Researcher: The target is an XRE-family HTH domain from a Lactonifactor DNA-binding transcriptional regulator.

Target sequence: MEEKQTEIWSRIGANLRNCRQVQGLTQEELGNRLGVTRNYICSLEKGKCNPTVERIWKISKILDVSMETILRGTEDAVED

Starting antibody Fv: VH: QVQLVQSGAEVKKPGASVKLSCKASGYTSTNYRMHWVRQAPGQSLEWLGWIHMRDGYTQYSQKFQDRVTITRDTSARTSYMELSSLRSGDTAVYFCARLEARRKDPYLDYWGKGTLVTVSS VL: DIQMTQSPDSLAVSLGERATINCKSSQSLYDDDDEKNFLAWYQQKPGQPPKVLIYWGSNRVSGVPDRFSASGSGTDFTLTISSLQAADVAVYYCHQRKDSQWTFGQGTKVEIK

This is the structural model for those sequences.
């Protein structure tokens, strides 16, 4: 259960990192747009944060991607 | 093919403002950043800021943030840069340049030909 | 702001000879998380806007001749033209985007000796 929750955030973090890089944004630039620190973005991309759905939605608007894109692969998260 | 067409040369007096335009053609997406960069005669390039053409978010150079305003008109595919309180040191060629957000290659790939702004009394 | 200092300010090189331009930044341009150096090299010929040659410190842009190469990491970067041609007469600028305040080096003018 905790491993599934951790894997979910690692997959979301990896998806966010890829989307950010495709948009040509540095972690600092994304942080500035979101109103958070660069270190927060770094931790988020490493799956070390538990952001709200609202925060994920705000990021999806900044990165011009769907929530589905950000959540891709989470349905396949392994629980063992 | 992408082209950035800039407005014509300007002559201004100290204390005035100038508003320059940069129209993108040959590229239909608004998912890119338009940067503004200037170059005084015989000097290096100096970054002024950027605007994201889709949502209008701006980032300004700290040096110019009190005097520069970058805007866009999405339907016209045009970015504008306004510099206020002009002084002789603002005499330069002003370039617009594109950073395409969907590329993995983070550089300014297309540049306008530049607009000369001359500030003289 | 991250200061970018190029050396030399100007350089005269015989046709077919090697030209070497150095760029030093006041802070590291290497990002541990993205594993990239956030440095680019631009070429500007007289009367023209700049044109990008190199990104991420060493990656040649498609269409840029093989005689252009770049190396370095962190704070010290080098652009090399292995065999100078007449078309390479230009001013060369290094550029950083490691932080949100973009800066360019002062430029290096390359001429035919």
């Amino acid at each position: 259960m905790e491993e599934k929750q951790t894997e979910i955030w690692s997959r979301i973090g990896a998806n966010l990192r890829n989307c950010r890089q495709v948009q040509g944004l540095t972690q600092e630039e994304l942080g500035n747009r979101l109103g958070v620190t660069r270190n927060y973005i770094c931790s988020l991309e490493k799956g070390k944060c538990n952001p709200t759905v609202e925060r994920i939605w705000k990021i999806s608007k900044i990165l011009d991607v769907s929530m589905e894109t950000i959540l891709r692969g989470t349905e396949d998260a392994v629980e063992d | 093919q992408v082209q950035l067409v800039q407005s014509g040369a300007e002559v201004k007096k100290p204390g005035a403002s100038v508003k320059l335009s940069c129209k993108a053609s040959g590229y239909t997406s608004t998912n890119y950043r338009m940067h503004w960069v200037r170059q005084a005669p015989g000097q290096s390039l100096e970054w002024l800021g950027w605007i994201h053409m889709r949502d209008g978010y701006t980032q300004y150079s700290q040096k110019f943030q009190d005097r520069v305003t970058i805007t866009r008109d999405t339907s016209a595919r045009t970015s504008y840069m306004e510099l206020s309180s002009l002084r002789s040191g603002d005499t330069a060629v002003y370039f617009c340049a594109r950073l395409e957000a969907r590329r993995k290659d983070p550089y300014l790939d297309y540049w306008g030909k530049g607009t000369l702004v001359t500030v003289s009394s | 702001d991250i200061q970018m200092t190029q050396s030399p300010d100007s350089l005269a090189v015989s046709l077919g000879e090697r030209a070497t331009i150095n760029c030093k930044s006041s802070q590291s341009l290497y990002d541990d998380d993205d594993e990239k150096n956030f440095l680019a090299w631009y070429q500007q010929k007289p009367g023209q806007p700049p044109k990008v040659l190199i990104y991420w410190g060493s990656n040649r842009v498609s269409g840029v001749p093989d005689r252009f190469s770049a190396s370095g990491s962190g704070t010290d970067f080098t652009l090399t033209i292995s065999s100078l041609q007449a078309a390479d007469v230009a001013v060369y600028y290094c550029h950083q985007r490691k932080d949100s305040q973009w800066t360019f080096g002062q430029g290096t003018k390359v001429e035919i000796k």

Modeller: Every structure and every gain, loss or tie discussed here is computed rather than measured.

Researcher: Numbering each chain sequentially, how do heavy-chain R103Y and light-chain D99E and S100N together affect recognition?

Modeller: Predicted recognition suffers. Heavy-chain Arg103 only grazes target Gln21 and Val22, while light-chain Asp99 and Ser100 brush target Glu28. The candidate has no reliable pose, so no single substitution can be blamed.

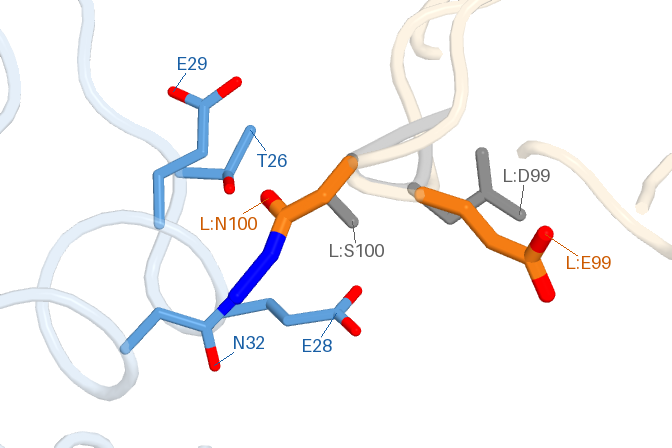
Light-chain S100N and D99E by target Thr26, Glu28, Glu29 and Asn32, with old side chains gray, new ones orange and target residues blue. Each close-up shows one of several predicted models, with close polar atoms joined by dashes; a bond that most other predictions lack is treated as absent in the text.

Researcher: Consider heavy-chain K104R. Does it raise, lower or preserve binding?

Modeller: It preserves predicted binding. In CDR-H3, Lys104 makes no steady contact, whereas arginine hydrogen-bonds to target Asn18 and rests against Val22. Those contacts bring no clear gain, so the starting design stays.

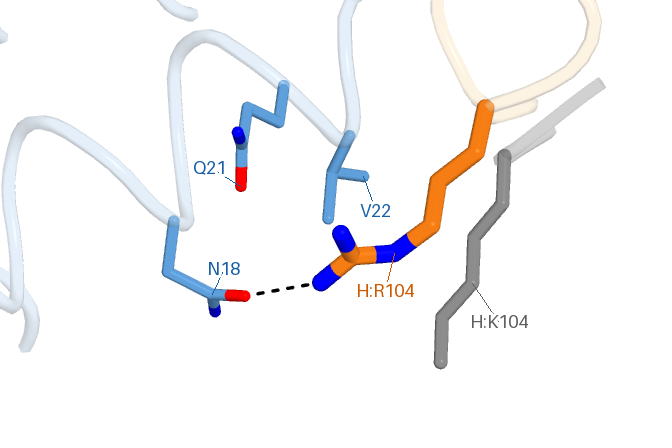
Heavy-chain K104R with target Asn18, Gln21 and Val22.

Researcher: Is the heavy-chain R103A candidate stronger or weaker than the running best?

Modeller: Weaker, by prediction, with no dependable pose. Arg103's faint contacts with target Gln21 and Val22 don't explain that.

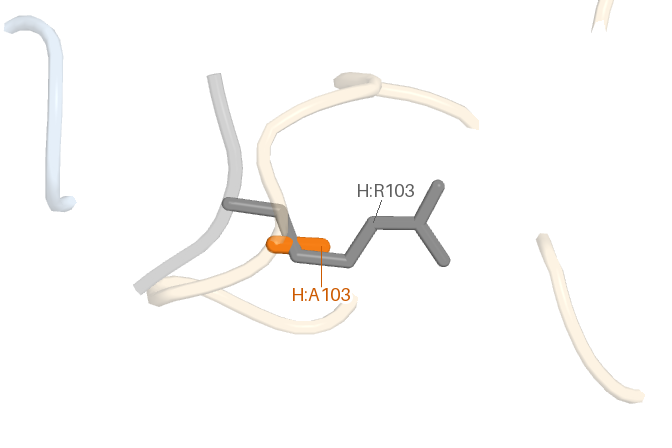
Heavy-chain R103A laid onto the earlier design's pose, with no target residue close enough to draw.

Researcher: Can you help me understand the effect of heavy-chain L99E on recognition?

Modeller: Recognition is predicted to suffer. Leu99 in CDR-H3 lightly touches target Gly24, and the glutamate candidate cannot be placed confidently. A negative charge may sit badly near that loop's backbone oxygens.

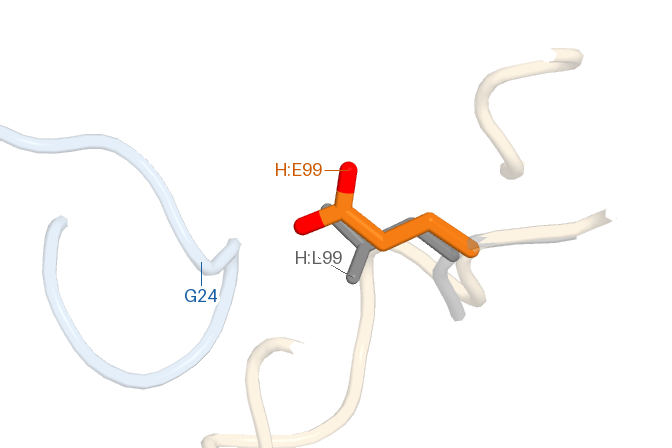
Heavy-chain L99E with target Gly24.

Researcher: Consider heavy-chain R102G and K104R with light-chain D33S. What happens to binding?

Modeller: Predicted binding rises, and this becomes the running best. Heavy-chain position 102 skims target Val22 either way, while Arg104 hydrogen-bonds to target Asn18 and lies against Gln21 and Val22. In CDR-L1, serine gives up Asp33's salt bridges to target Arg38 and Lys46, keeps the backbone bond to Arg17 and hydrogen-bonds to Gln27. K104R alone is neutral, so the other substitutions probably contribute.

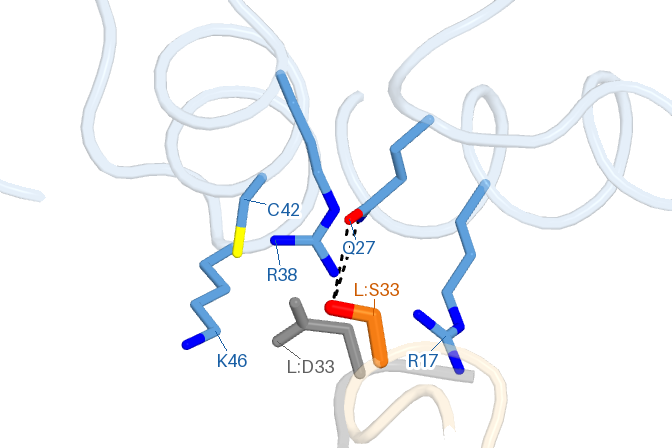
Light-chain D33S with target Arg17, Gln27, Arg38, Cys42 and Lys46.

Researcher: Is the candidate with heavy-chain A101R, R103G and D105E stronger or weaker?

Modeller: Neither: it is modelled about on par, and the running best stays. Arg101 loses alanine's packing against target Gln23, Gly103 makes only glancing contacts, and position 105 still has no steady partner. A new hydrogen bond from heavy-chain Asn31 to target Asp64 may compensate.

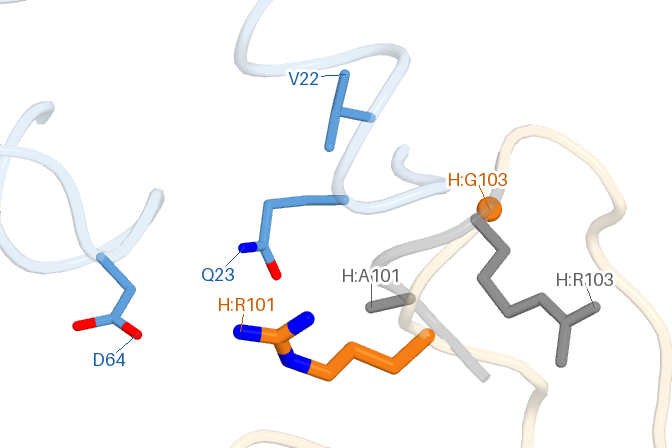
Heavy-chain R103G and A101R with target Val22, Gln23 and Asp64.

Researcher: I wonder how heavy-chain R33Q, A101V and R104G affect recognition.

Modeller: Predicted recognition suffers badly, leaving no trustworthy pose. Glutamine cannot make heavy-chain Arg33's salt bridge to target Glu29, glycine removes the side chain reaching target Asn18, Gln21 and Val22, and valine adds bulk by target Gln23. Any of these could matter.

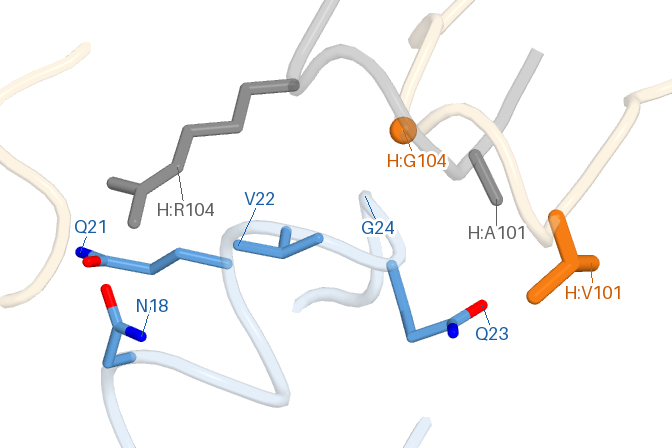
Heavy-chain R104G and A101V with target Asn18, Gln21, Val22, Gln23 and Gly24.

Researcher: Consider heavy-chain L99R. Does it raise, lower or preserve binding?

Modeller: It lowers predicted binding. Where leucine grazes target Gly24, arginine hydrogen-bonds to the backbone of target Val22 and Gln23. Heavy-chain Asn31 and Arg33 gain bonds too, so the contacts don't explain the drop. Perhaps the new charge is costly without an acidic partner.

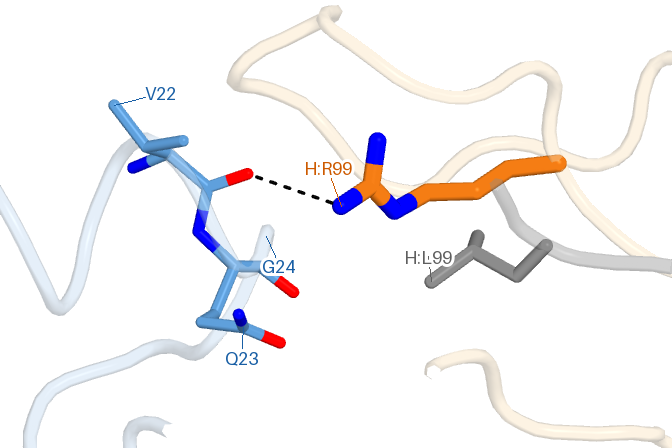
Heavy-chain L99R with target Val22, Gln23 and Gly24.

Researcher: Is the candidate with heavy-chain A101E and light-chain D34Q and K98F stronger or weaker?

Modeller: Much weaker in the prediction, with no settled pose. Light-chain Asp34 forms salt bridges with target Arg17 and Arg20, which neutral glutamine cannot. That is a plausible cause, but the candidate also changes heavy-chain Ala101 against target Gln23 and light-chain Lys98 near target Glu28.

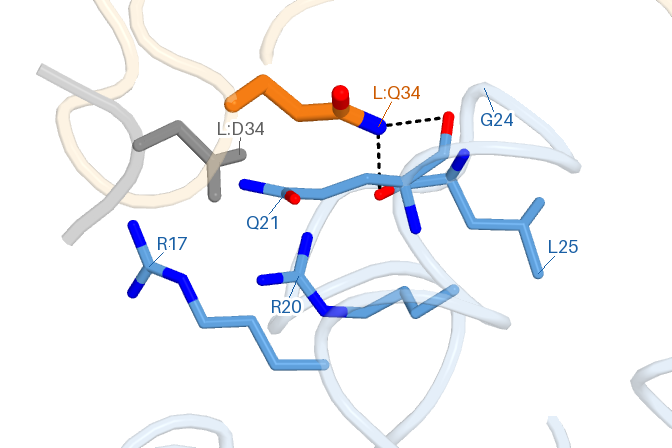
Light-chain D34Q with target Arg17, Arg20, Gln21, Gly24 and Leu25.

Researcher: What does heavy-chain N31D do to recognition?

Modeller: Predicted recognition looks essentially the same, so it is not kept. Either CDR-H1 residue hydrogen-bonds to target Gln23. Aspartate brings a like charge near target Asp64, apparently at little cost.

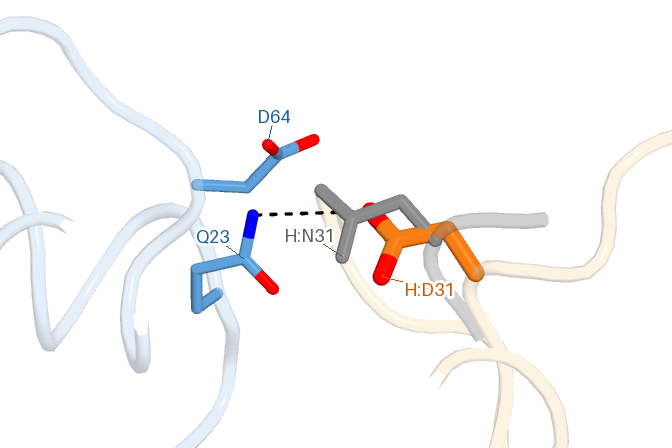
Heavy-chain N31D with target Gln23 and Asp64.

Researcher: Consider heavy-chain Y57R with light-chain S33R and K98N. Which way does binding move?

Modeller: Predicted binding falls sharply, and no pose is convincing. Heavy-chain Tyr57 lies against target Arg33, and light-chain Ser33 bonds to target Arg17 and Gln27. Both new arginines would face positive charges, so repulsion is plausible, though losing light-chain Lys98 near target Glu28 may also count.

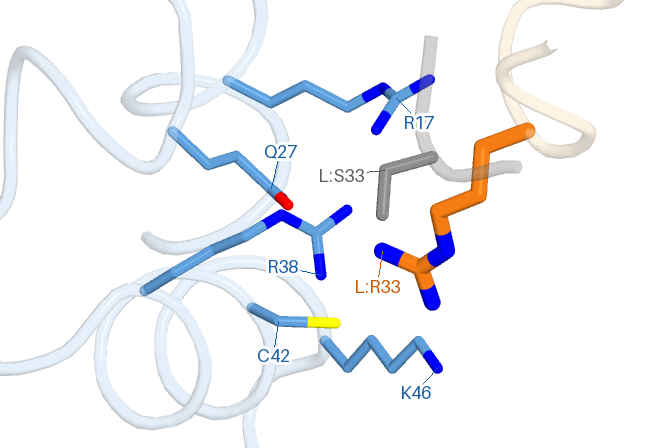
Light-chain S33R laid onto the earlier design's pose, with target Arg17, Gln27, Arg38, Cys42 and Lys46.

Researcher: Is the candidate with heavy-chain H52F, L99R and P106T stronger or weaker?

Modeller: Stronger, as modelled, and it becomes the running best. Heavy-chain Arg99 now bonds to target Gly24's backbone and takes over the Glu29 salt bridge from heavy-chain Arg33, which bonds to target Gln23's backbone. Thr106 nestles against target Gly24, where proline has no steady contact, and Phe52, like histidine, only brushes target Arg33. Light-chain Asp34 loses its bridge to target Arg17. Since L99R alone scores worse, its companions may help it reach an acidic partner.

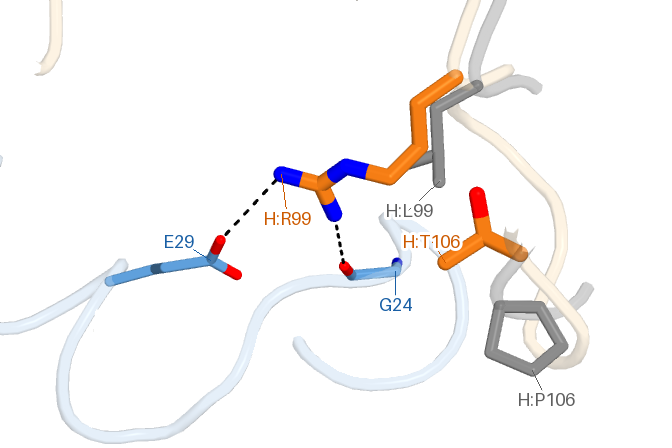
Heavy-chain L99R and P106T with target Gly24 and Glu29.

Researcher: How do heavy-chain Y57F and light-chain F38S and S100Y affect recognition?

Modeller: Predicted recognition suffers greatly, and the pose is uncertain. Heavy-chain Tyr57 loses the hydroxyl that likely bonds to target Asn32's backbone, and light-chain Phe38 loses the ring resting on target Thr26. Tyrosine may also be too large where light-chain Ser100 hydrogen-bonds to target Glu28. Their effects can't be separated.

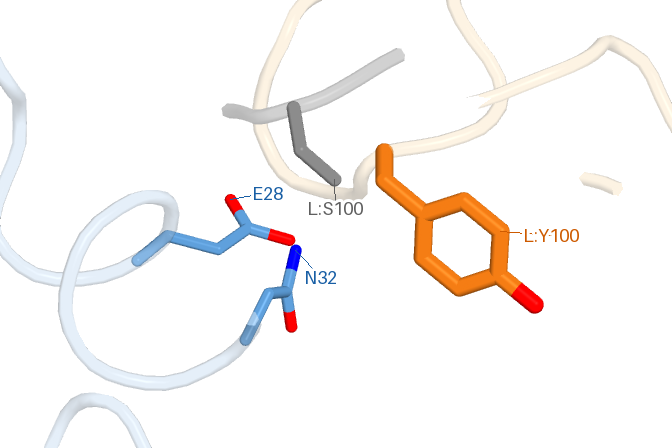
Light-chain S100Y with target Glu28 and Asn32.

Researcher: Consider light-chain D99S. Does it raise, lower or preserve binding?

Modeller: It raises predicted binding and is carried forward. Both CDR-L3 residues only skim target Glu28, but serine removes a negative charge beside it, probably easing repulsion. Light-chain Ser100 gains a hydrogen bond to target Asn32, while light-chain Arg97 loses its salt bridge to target Glu29.

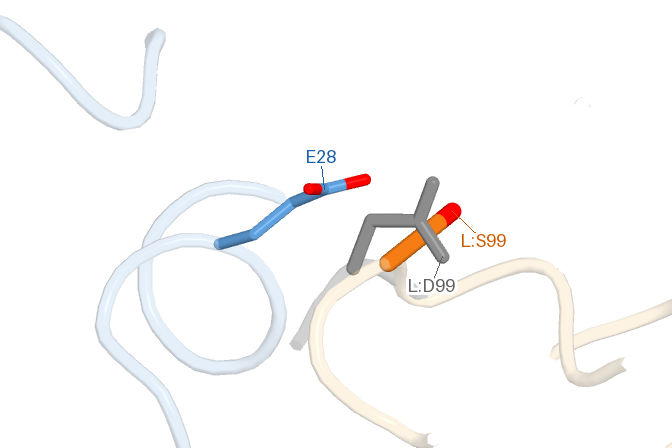
Light-chain D99S with target Glu28.

Researcher: Is the candidate with heavy-chain A101R and R103G and light-chain N59T stronger or weaker?

Modeller: Far weaker, by prediction. Arg101 loses alanine's light touch on target Gln23, and Gly103 lacks Arg103's backbone bond to target Val22. Light-chain position 59 has no steady contact either way. Heavy-chain Tyr57 and Gln59 lose their bonds to target Asn32, although heavy-chain Asn31 gains one to target Asp64. The same heavy-chain pair is tolerated earlier alongside D105E, so context seems to matter.

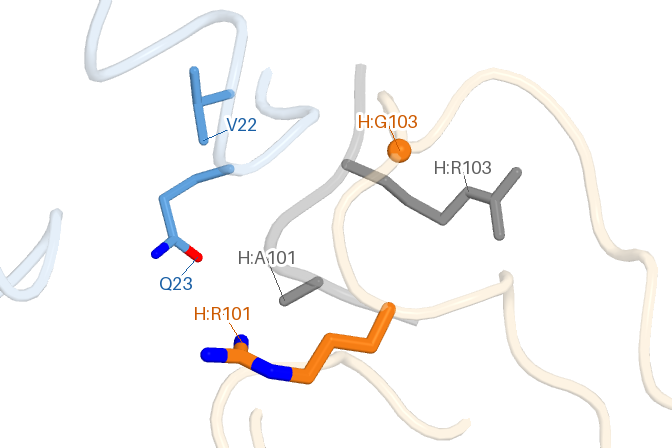
Heavy-chain R103G and A101R with target Val22 and Gln23.

Researcher: Which design is best overall?

Modeller: The one with heavy-chain H52F, L99R, R102G, K104R and P106T and light-chain D33S and D99S. Its predicted binding is far better than the start's, with a confidently modelled interface.

Final sequence: VH: QVQLVQSGAEVKKPGASVKLSCKASGYTSTNYRMHWVRQAPGQSLEWLGWIFMRDGYTQYSQKFQDRVTITRDTSARTSYMELSSLRSGDTAVYFCARREAGRRDTYLDYWGKGTLVTVSS VL: DIQMTQSPDSLAVSLGERATINCKSSQSLYDDSDEKNFLAWYQQKPGQPPKVLIYWGSNRVSGVPDRFSASGSGTDFTLTISSLQAADVAVYYCHQRKSSQWTFGQGTKVEIK

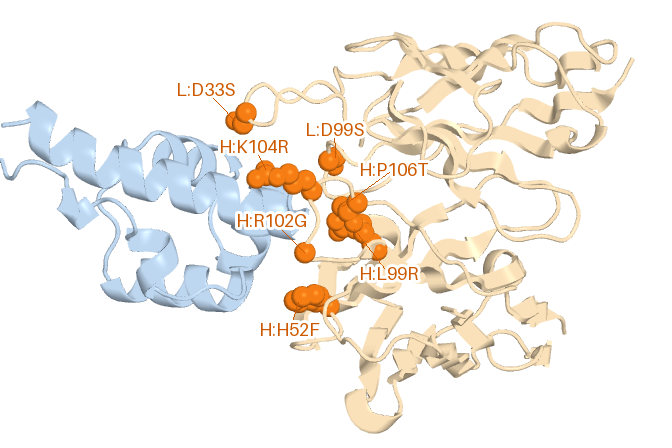
The final complex, with the target pale blue, the binder pale orange and side chains that differ from the start as orange spheres.

Researcher: What does this target want from a binder?

Modeller: The predictions favor hydrogen-bond donors along target Asn18 to Gly24, supplied by heavy-chain Arg33, Arg99 and Arg104, with Thr106 packed alongside. They favor complementary charges: heavy-chain Arg99, Arg54 and Asp55 face target Glu29, Asp64 and Arg33 respectively, and light-chain Asp31 and Asp34 face target Arg38 and Arg20. Aromatic heavy-chain Tyr57 and light-chain Phe38 cover target Arg33 and Thr26, while small, neutral serines suit light-chain 33, 99 and 100, by target Gln27, Glu28 and Asn32. Several of these preferences rest only on contacts or grouped substitutions.

They disfavor acids at position 99 of either chain, alanine at heavy-chain 103 and, less certainly, arginines facing the target's basic patches. Extra contacts alone are no guarantee: heavy-chain Arg99 is favored only in company with other substitutions.